# Antibody side chains at the surface of a bacterial metal-binding protein

The target is a metal-binding protein from Gammaproteobacteria, or possibly one domain of it.

Target sequence: MNCINCKASFNLEFALSNSVFSWPEMQTIWYVCPDCNKGNHIRFNSQKVELIKSVTNNGTSWETVHDYFEPTIDVRIDSTYLHVWFNGKHFEIESRV

The binder is an antibody Fv, with its heavy and light chains each numbered sequentially.

Starting design: VH: QVQLQESGAELMKPGASVKLSCKTSGYVFLNRPVEWLKQRPGHGLEWVGEILPADGDTKYNEKFKGRATFTADTSSNMAYMQLSSLTTEDSAIYYCARKPTESGRYFAYWGQGTSVTVSS VL: DIVMTQSPSSLSVSAGEKVTLSCKSSQSLTDEEFGLNYLAWYQQKPGQAPKLLIYGASTRESGVPDRFTGSGSGTDFTLTISSVQAEDLAVYYCQNGERKPFTFGAGTKLELK

Co-folded model of the target and the binder:
């Protein structure tokens, strides 16, 4: 994947290790690119990983910039954390709210 | 390699203010909260709270709200805790720490601690 | 807040002995849906910062010797040291990670005879 702003390359594990918050009900994480300090939204839809950007209409829709299937991912939610299992690791990304 | 380097010991009088620092290296400072903890003899460890450098968001243990103030300087990778209106109850060792990048609501990395002594 | 209760408060043992330290929480630290235990153990030697030993109730942190074993779930947890070494002289703390504020037990002081 590449940062939507500066095109710096990153992989999913790096993004999971460096995510600032999540929106668990939308299965989305906020990854701040360390090269340009701009946010990237990564959405999980079952085993599909989507780099997205919000479009207008109060953020109720989005545009998928890039996607791929990651068959080894498992994503679960609770009201406080987004849980992602990937490459034998467990990531917990705290909800913004 | 993750490192947290804390400021030196402080000798303070009641009513003063002190600002403790935590210099970080070996990780992306913006994307990980800096944790603060207090340790008094006989009282064990207490979580004071945390600051996320990316947006300055803070969470305080209610016990310390209004007594401690967290700041972060993203240009220098420095986190700070200010304690105001000091009393002898504030005499303790204060740690900065960080949680792991994987699942973890526990403290994998610790500074060496800063001793604060408040006496009249 | 979740109250963490450790026992005993201190103990004195000979090198090579087996010790078991108890930690009890006022509320469950187990997430049954995910099978997760939000309990950690720390070792603190005199004049040093705490060192993480065990997380998830039973998973050893990298570099922690096999003689350290964590177990338990719900509200009852134990740390077992199968053969105490001289370097194990420390205070041991358990910690609630289930919710903020993160809370610690008062510690168990281990002394060698």
């Amino acid at each position: 994947m590449n940062c939507i702003n500066c095109k710096a390359s990153f992989n999913l594990e790096f993004a999971l290790s460096n995510s600032v918050f999540s929106w668990p009900e939308m299965q989305t994480i906020w990854y701040v690119c360390p090269d340009c300090n701009k946010g990237n939204h990564i959405r999980f839809n079952s085993q599909k990983v989507e780099l997205i950007k919000s479009v207008t209409n109060n953020g109720t829709s989005w545009e998928t910039v890039h996607d791929y299937f990651e068959p080894t991912i498992d994503v679960r939610i609770d009201s406080t954390y987004l849980h992602v299992w990937f490459n034998g690791k467990h990531f917990e990304i705290e909800s913004r709210v | 390699q993750v490192q947290l380097q804390e400021s030196g010991a402080e000798l303070m009088k009641p009513g003063a203010s002190v600002k403790l620092s935590c210099k970080t290296s070996g990780y992306v400072f913006l994307n990980r909260p800096v944790e603060w903890l207090k340790q008094r003899p006989g009282h064990g460890l207490e979580w004071v709270g945390e600051i996320l450098p990316a947006d300055g968001d803070t969470k305080y243990n209610e016990k310390f709200k209004g007594r401690a103030t967290f700041t972060a300087d993203t240009s220098s990778n420095m986190a700070y805790m200010q304690l105001s209106s000091l009393t002898t109850e504030d005499s303790a060792i204060y740690y900065c720490a960080r949680k792991p990048t994987e699942s973890g609501r526990y403290f994998a990395y610790w500074g060496q601690g800063t001793s604060v002594t408040v006496s009249s | 807040d979740i109250v963490m209760t450790q026992s005993p408060s201190s103990l004195s043992v000979s090198a090579g002995e087996k010790v078991t330290l108890s930690c009890k929480s006022s509320q469950s630290l187990t997430d049954e849906e995910f099978g997760l235990n939000y309990l950690a153990w720390y070792q603190q030697k005199p004049g040093q910062a705490p060192k993480l030993l065990i997380y998830g109730a039973s998973t050893r942190e990298s570099g922690v010797p096999d003689r350290f074993t964590g177990s338990g779930s719900g509200t009852d947890f134990t740390l077992t040291i199968s053969s105490v070494q001289a370097e194990d002289l420390a205070v041991y703390y358990c910690q609630n990670g289930e919710r903020k504020p993160f809370t610690f037990g008062a510690g168990t002081k281990l002394e060698l005879k």

The site spans two neighbouring regions. Heavy CDR-H1 and CDR-H2 cover target Ser17 to Phe21, together with Val32 and Pro34. Heavy CDR-H3 and the light chain meet strands bearing target Tyr81, His83, His90, Glu92 and Glu94.

All structures and binding effects described here are computed, and none has been measured. Each round makes one or more swaps in the incumbent, the best design so far, and is judged against it.

## Around target His90 and Val20

Round 1 tries light Leu36Asp, which is predicted to impair binding. The leucine rests against target His90, whereas the shorter aspartate only grazes it, and heavy Ser103 loses its backbone hydrogen bond to the same histidine. A carboxylate is probably a poor substitute for a nonpolar surface against this ring. The starting design remains the incumbent.

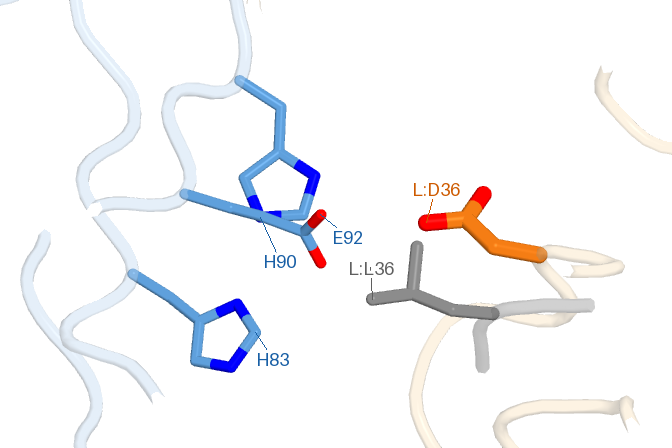
Light Leu36Asp beside target His83, His90 and Glu92, with the old side chain gray, the new one orange and target residues blue. In every panel, a dashed line is a polar contact in that particular model; some don't hold up in repeat predictions, and the text doesn't count them.

In round 2, heavy Glu102Asn + light Leu36Lys gives a far poorer predicted binder. Before the swaps, heavy Glu102 lies against target Lys89 and light Leu36 against His90. Afterwards the antibody cannot be placed reliably on the target, so there are no new contacts to interpret and neither swap can be singled out. Both are dropped.

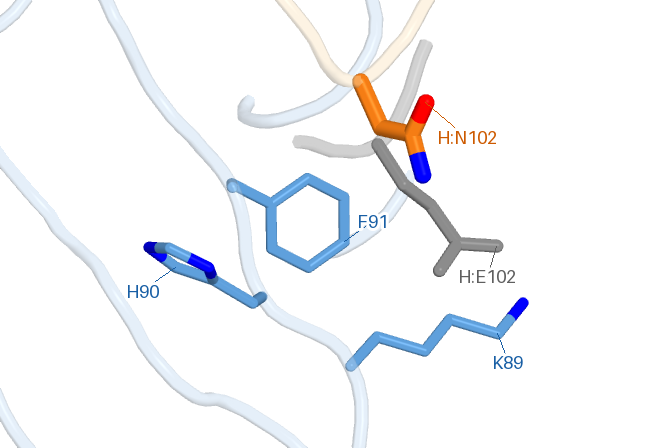
Heavy Glu102Asn with target Lys89, His90 and Phe91.

Round 3 pairs heavy Ala54Ser + Asp57Arg, and the modelled interaction gets weaker. The alanine touches target Val20, a contact the more polar serine does not hold. Heavy Asp57 has no steady partner, and its replacement merely brushes target Ser95 and Arg96. Lost nonpolar contact or repulsion between the arginines could be responsible, and the pair is set aside.

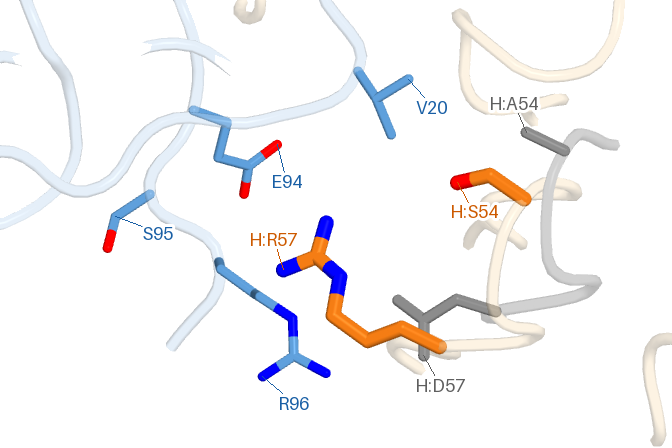
Heavy Ala54Ser + Asp57Arg near target Val20, Glu94, Ser95 and Arg96.

Heavy Ser103Arg, in round 4, is predicted to boost binding and becomes the incumbent. The serine hydrogen-bonds to target His90 and touches Glu92, yet the arginine keeps no steady target contact. Elsewhere, heavy Val28 reaches target Phe14, heavy Asn31 settles against Val32, and heavy Arg32 moves its hydrogen bond from the backbone of Ser17 to that of Ser19. The benefit may therefore come indirectly, from a shift in how the antibody sits.

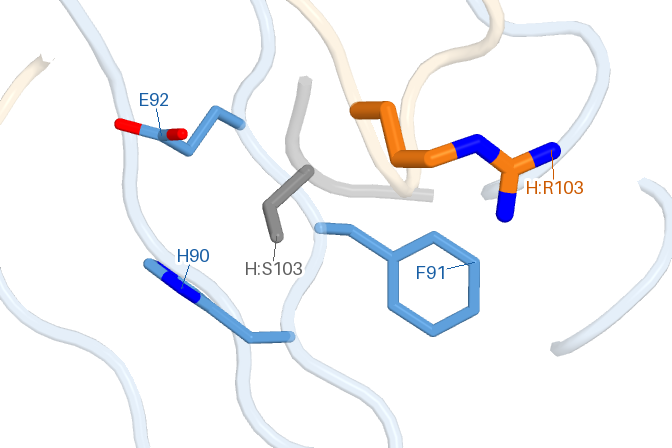
Heavy Ser103Arg with target His90, Phe91 and Glu92.

Round 5 tests heavy Glu102Asn alone, and the result is predicted to bind far worse. In the incumbent the glutamate lies against target Phe91, and the asparagine does too. Although heavy Val28 slips off target Phe14, the contacts do little to explain so large a drop. The glutamate's charge or length may matter, and it stays.

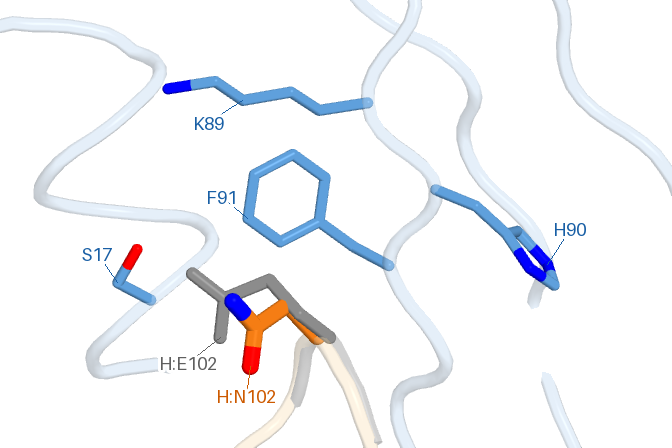
Heavy Glu102Asn among target Ser17, Lys89, His90 and Phe91.

With heavy Leu52Ile in round 6, predicted binding is essentially unchanged. Both isomers cover target Val20, which seems to accept either branching pattern. Heavy Val28 again leaves target Phe14, so that contact alone is unlikely to be decisive. The incumbent keeps its leucine.

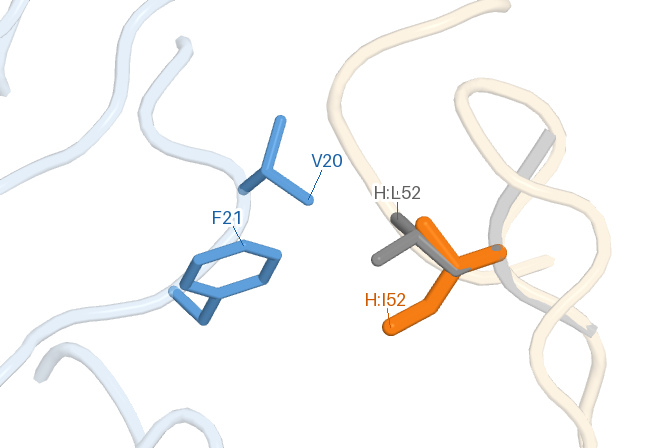
Heavy Leu52Ile beside target Val20 and Phe21.

## The target's Pro34 patch and Phe91 strand

Round 7 combines heavy Val28Asn + Glu102Asn, which is predicted to diminish binding sharply. The valine sits against target Phe14, Asn18 and Pro34, while Asn28 only skims Val32 and Pro34. Heavy Asn102 trades steady contact with target Phe91 for glancing ones. Since Glu102Asn causes a large loss by itself, this round says little about position 28. Neither swap is kept.

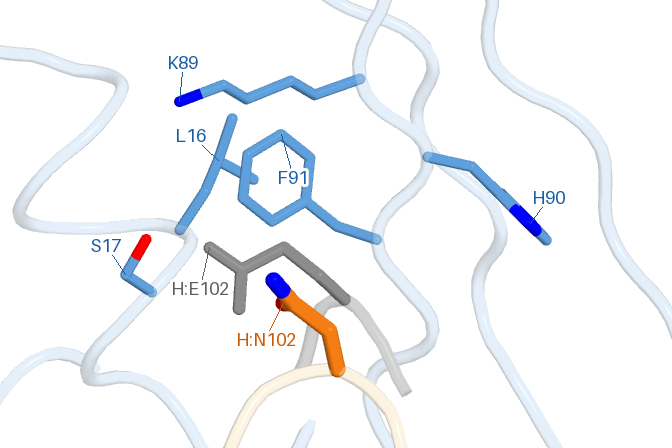
Heavy Glu102Asn with target Leu16, Ser17, Lys89, His90 and Phe91.

Round 8 isolates heavy Val28Asn and yields a poorer predicted binder. The asparagine still meets target Pro34 and adds a hydrogen bond to the Val32 backbone, but gives up Phe14 and Asn18. The new bond apparently does not repay the lost nonpolar contact and the cost of taking an amide out of water. Valine stays.

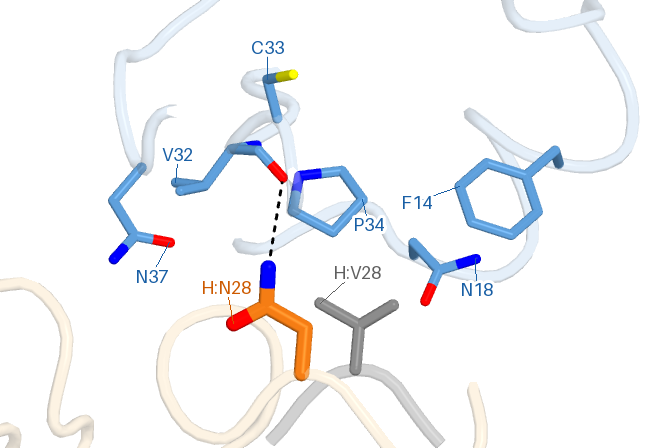
Heavy Val28Asn among target Phe14, Asn18, Val32 and Pro34.

Under heavy Val28Asn + light Leu36Lys, in round 9, the modelled interaction gets much weaker. Heavy Asn28 retains only a faint touch on target Pro34, and heavy Asn31 loses its hold on Val32. Light Lys36 hydrogen-bonds to target His90 where the leucine rested against it. The drop exceeds that of Val28Asn alone, suggesting that the lysine adds a cost despite its bond. The incumbent stands.

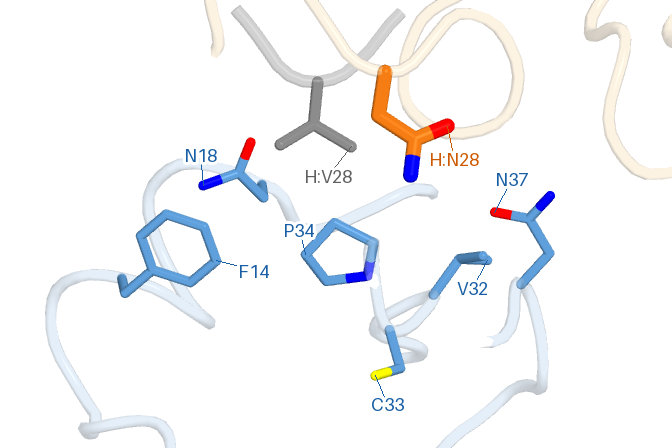
Heavy Val28Asn with target Phe14, Asn18, Val32 and Pro34.

Round 10 reverses a charge with heavy Glu102Lys, and this is predicted to impair binding severely. The glutamate's steady contact with target Phe91 gives way to fleeting ones with Lys89, His90 and Phe91. A positive side chain may be unwelcome near target Lys89, and length alone evidently cannot stand in for glutamate. The swap is discarded.

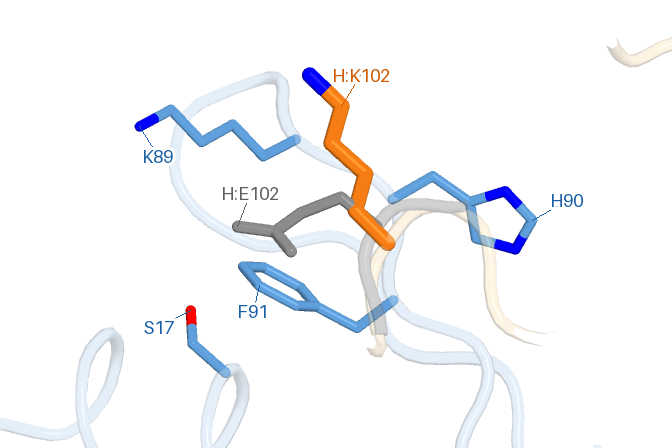
Heavy Glu102Lys near target Ser17, Lys89, His90 and Phe91.

## The target's Asp78 loop and Val32 strand

Light Asp31Leu, in round 11, leaves the modelled interaction about as strong as before. The aspartate sits close to the like charge of target Asp78, and the leucine removes that pairing while hardly reaching Asp78 or His83. Light Tyr38 gains a hydrogen bond to target Glu92, but light Phe34 loses contact with Asp78. The repulsion may be mild, or the changes may cancel. The incumbent is retained.

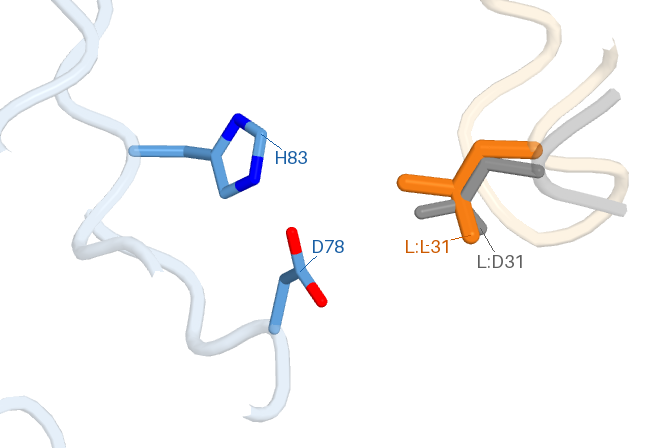
Light Asp31Leu beside target Asp78 and His83.

Round 12 brings heavy Leu30Phe, which is predicted to bind about equally well. The leucine touches target Val32 and Asn37, the phenylalanine only Val32. A larger hydrophobic group seems to be tolerated here without finding useful extra surface, and the swap is not adopted.

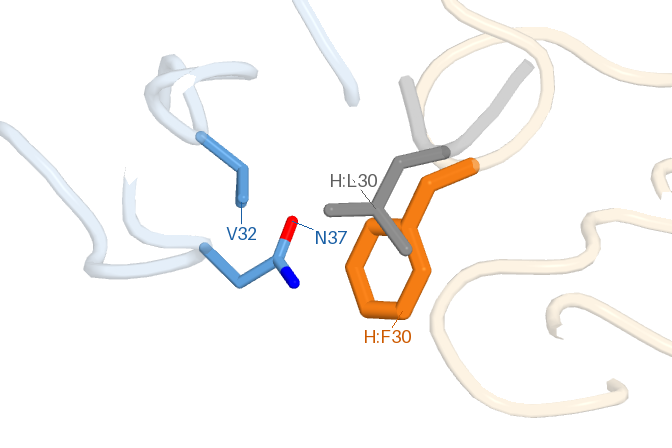
Heavy Leu30Phe with target Val32 and Asn37.

Heavy Asn31Tyr, in round 13, is predicted to diminish binding. The asparagine hydrogen-bonds to the backbone at target Asn18 and Val32. Tyrosine still touches Asn18, Val20 and Val32 but loses the bonds, and neighbouring heavy Leu30 comes away from Val32 and Asn37. The position probably needs a compact polar group that can reach the main chain, so the tyrosine is dropped.

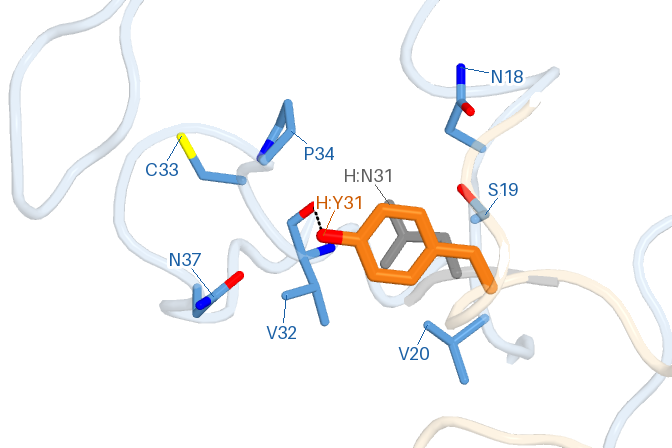
Heavy Asn31Tyr among target Asn18, Ser19, Val20 and Val32.

## From target Glu92 and Glu94 across to Asn18

In round 14, heavy Arg105Tyr makes a much poorer predicted binder. The arginine lies along target Tyr81 and forms a salt bridge with Glu92. With tyrosine, no dependable arrangement of the complex emerges. An aromatic ring cannot supply the positive charge, whose loss is the likely cause. The arginine stays.

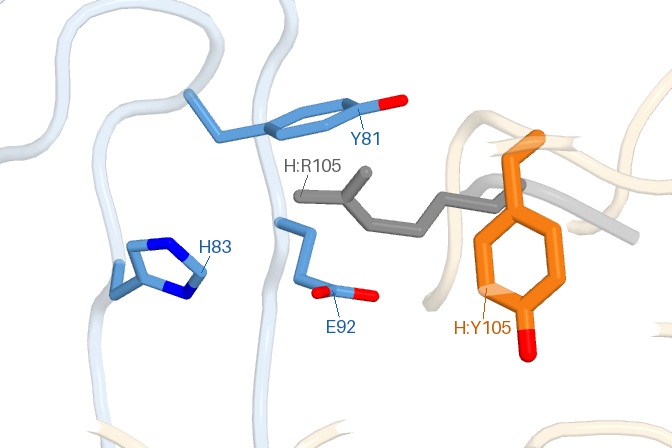
Heavy Arg105Tyr with target Tyr81, His83 and Glu92.

Round 15 tries heavy Glu102Leu, and the design is predicted to bind much worse. Leucine keeps the glutamate's contact with target Phe91 and adds one with Lys89, so packing here does not explain the result. Asparagine, lysine and leucine all lack a negative charge, which points to the carboxylate as the important feature, although no salt bridge is seen for it. The incumbent holds.

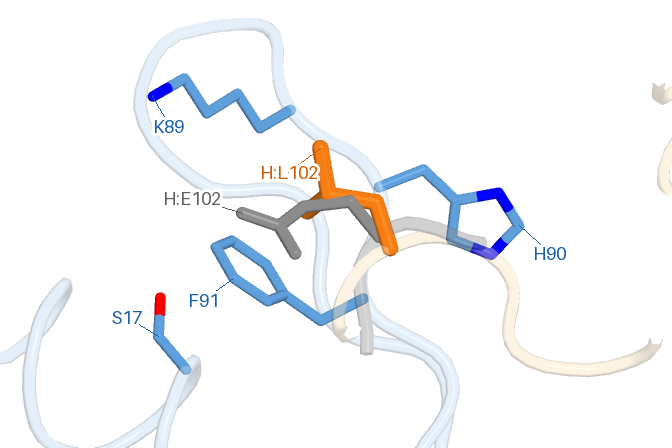
Heavy Glu102Leu near target Ser17, Lys89, His90 and Phe91.

Round 16 joins heavy Lys99Arg + Phe107Tyr and is predicted to improve binding. The lysine has no steady target partner, whereas the arginine forms a salt bridge with Glu94, plausibly helped by its longer reach. Neither ring at heavy position 107 holds a target contact. Meanwhile, target Arg96 exchanges its salt bridge with heavy Asp55 for one with heavy Glu50, and heavy Ala54 meets target Trp30. The credit cannot be divided between the swaps, and both enter the new incumbent.

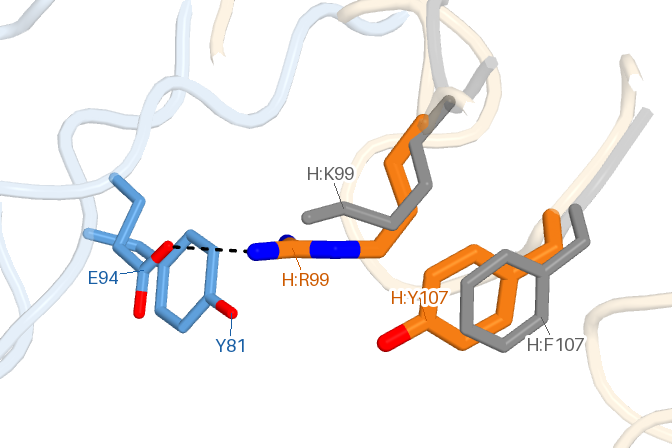
Heavy Lys99Arg + Phe107Tyr with target Tyr81 and Glu94.

With heavy Asn31Ser in round 17, the modelled interaction gets stronger. Serine preserves the hydrogen bonds to the backbone of target Asn18 and Val32 and now nestles against Trp30 and Tyr31 as well as Val32. Heavy Val28 gains contact with target Val32 and a backbone hydrogen bond to Asn18. The smaller side chain seems to let the loop sit closer, consistent with the loss seen for bulky tyrosine. The swap is kept.

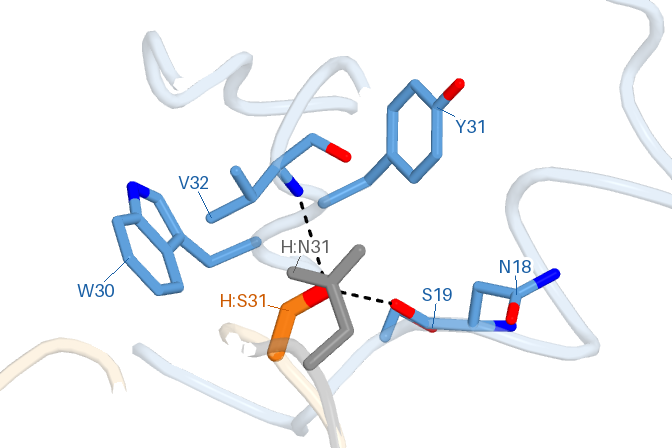
Heavy Asn31Ser among target Asn18, Ser19, Trp30, Tyr31 and Val32.

## What this target wants

The best design overall carries heavy Asn31Ser + Lys99Arg + Ser103Arg + Phe107Tyr, with the light chain unchanged. It is a far better predicted binder than the starting design, and its interface is modelled with confidence.

Final design: VH: QVQLQESGAELMKPGASVKLSCKTSGYVFLSRPVEWLKQRPGHGLEWVGEILPADGDTKYNEKFKGRATFTADTSSNMAYMQLSSLTTEDSAIYYCARRPTERGRYYAYWGQGTSVTVSS VL: DIVMTQSPSSLSVSAGEKVTLSCKSSQSLTDEEFGLNYLAWYQQKPGQAPKLLIYGASTRESGVPDRFTGSGSGTDFTLTISSVQAEDLAVYYCQNGERKPFTFGAGTKLELK

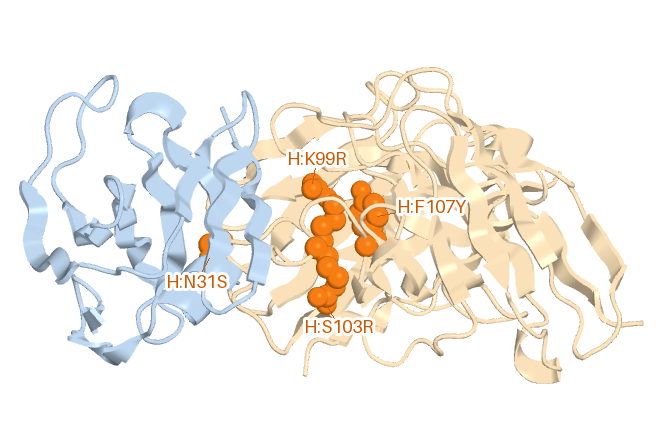
The whole final complex, with the target pale blue, the binder pale orange and side chains that differ from the start shown as orange spheres.

Around target Asn18, Val32 and Pro34, the predictions favor nonpolar valine at heavy 28 and a small hydrogen-bonding side chain at heavy 31, with serine the best of those tried. Heavy 30 and 52 tolerate the alternative hydrophobic residues tested, without gain.

On the target's acidic strand, the predictions favor heavy Arg105 against Glu92, and heavy Arg99 against Glu94 when accompanied by Tyr107. They also favor glutamate at heavy 102 beside target Phe91, leucine at light 36, and arginine at heavy 103 despite its lack of a steady contact.

The changes to avoid, by these predictions, are removing the charge at heavy 102 or 105, placing a bulky ring at heavy 31, and putting polar or charged groups in place of heavy Val28 or light Leu36, even when they offer a new hydrogen bond.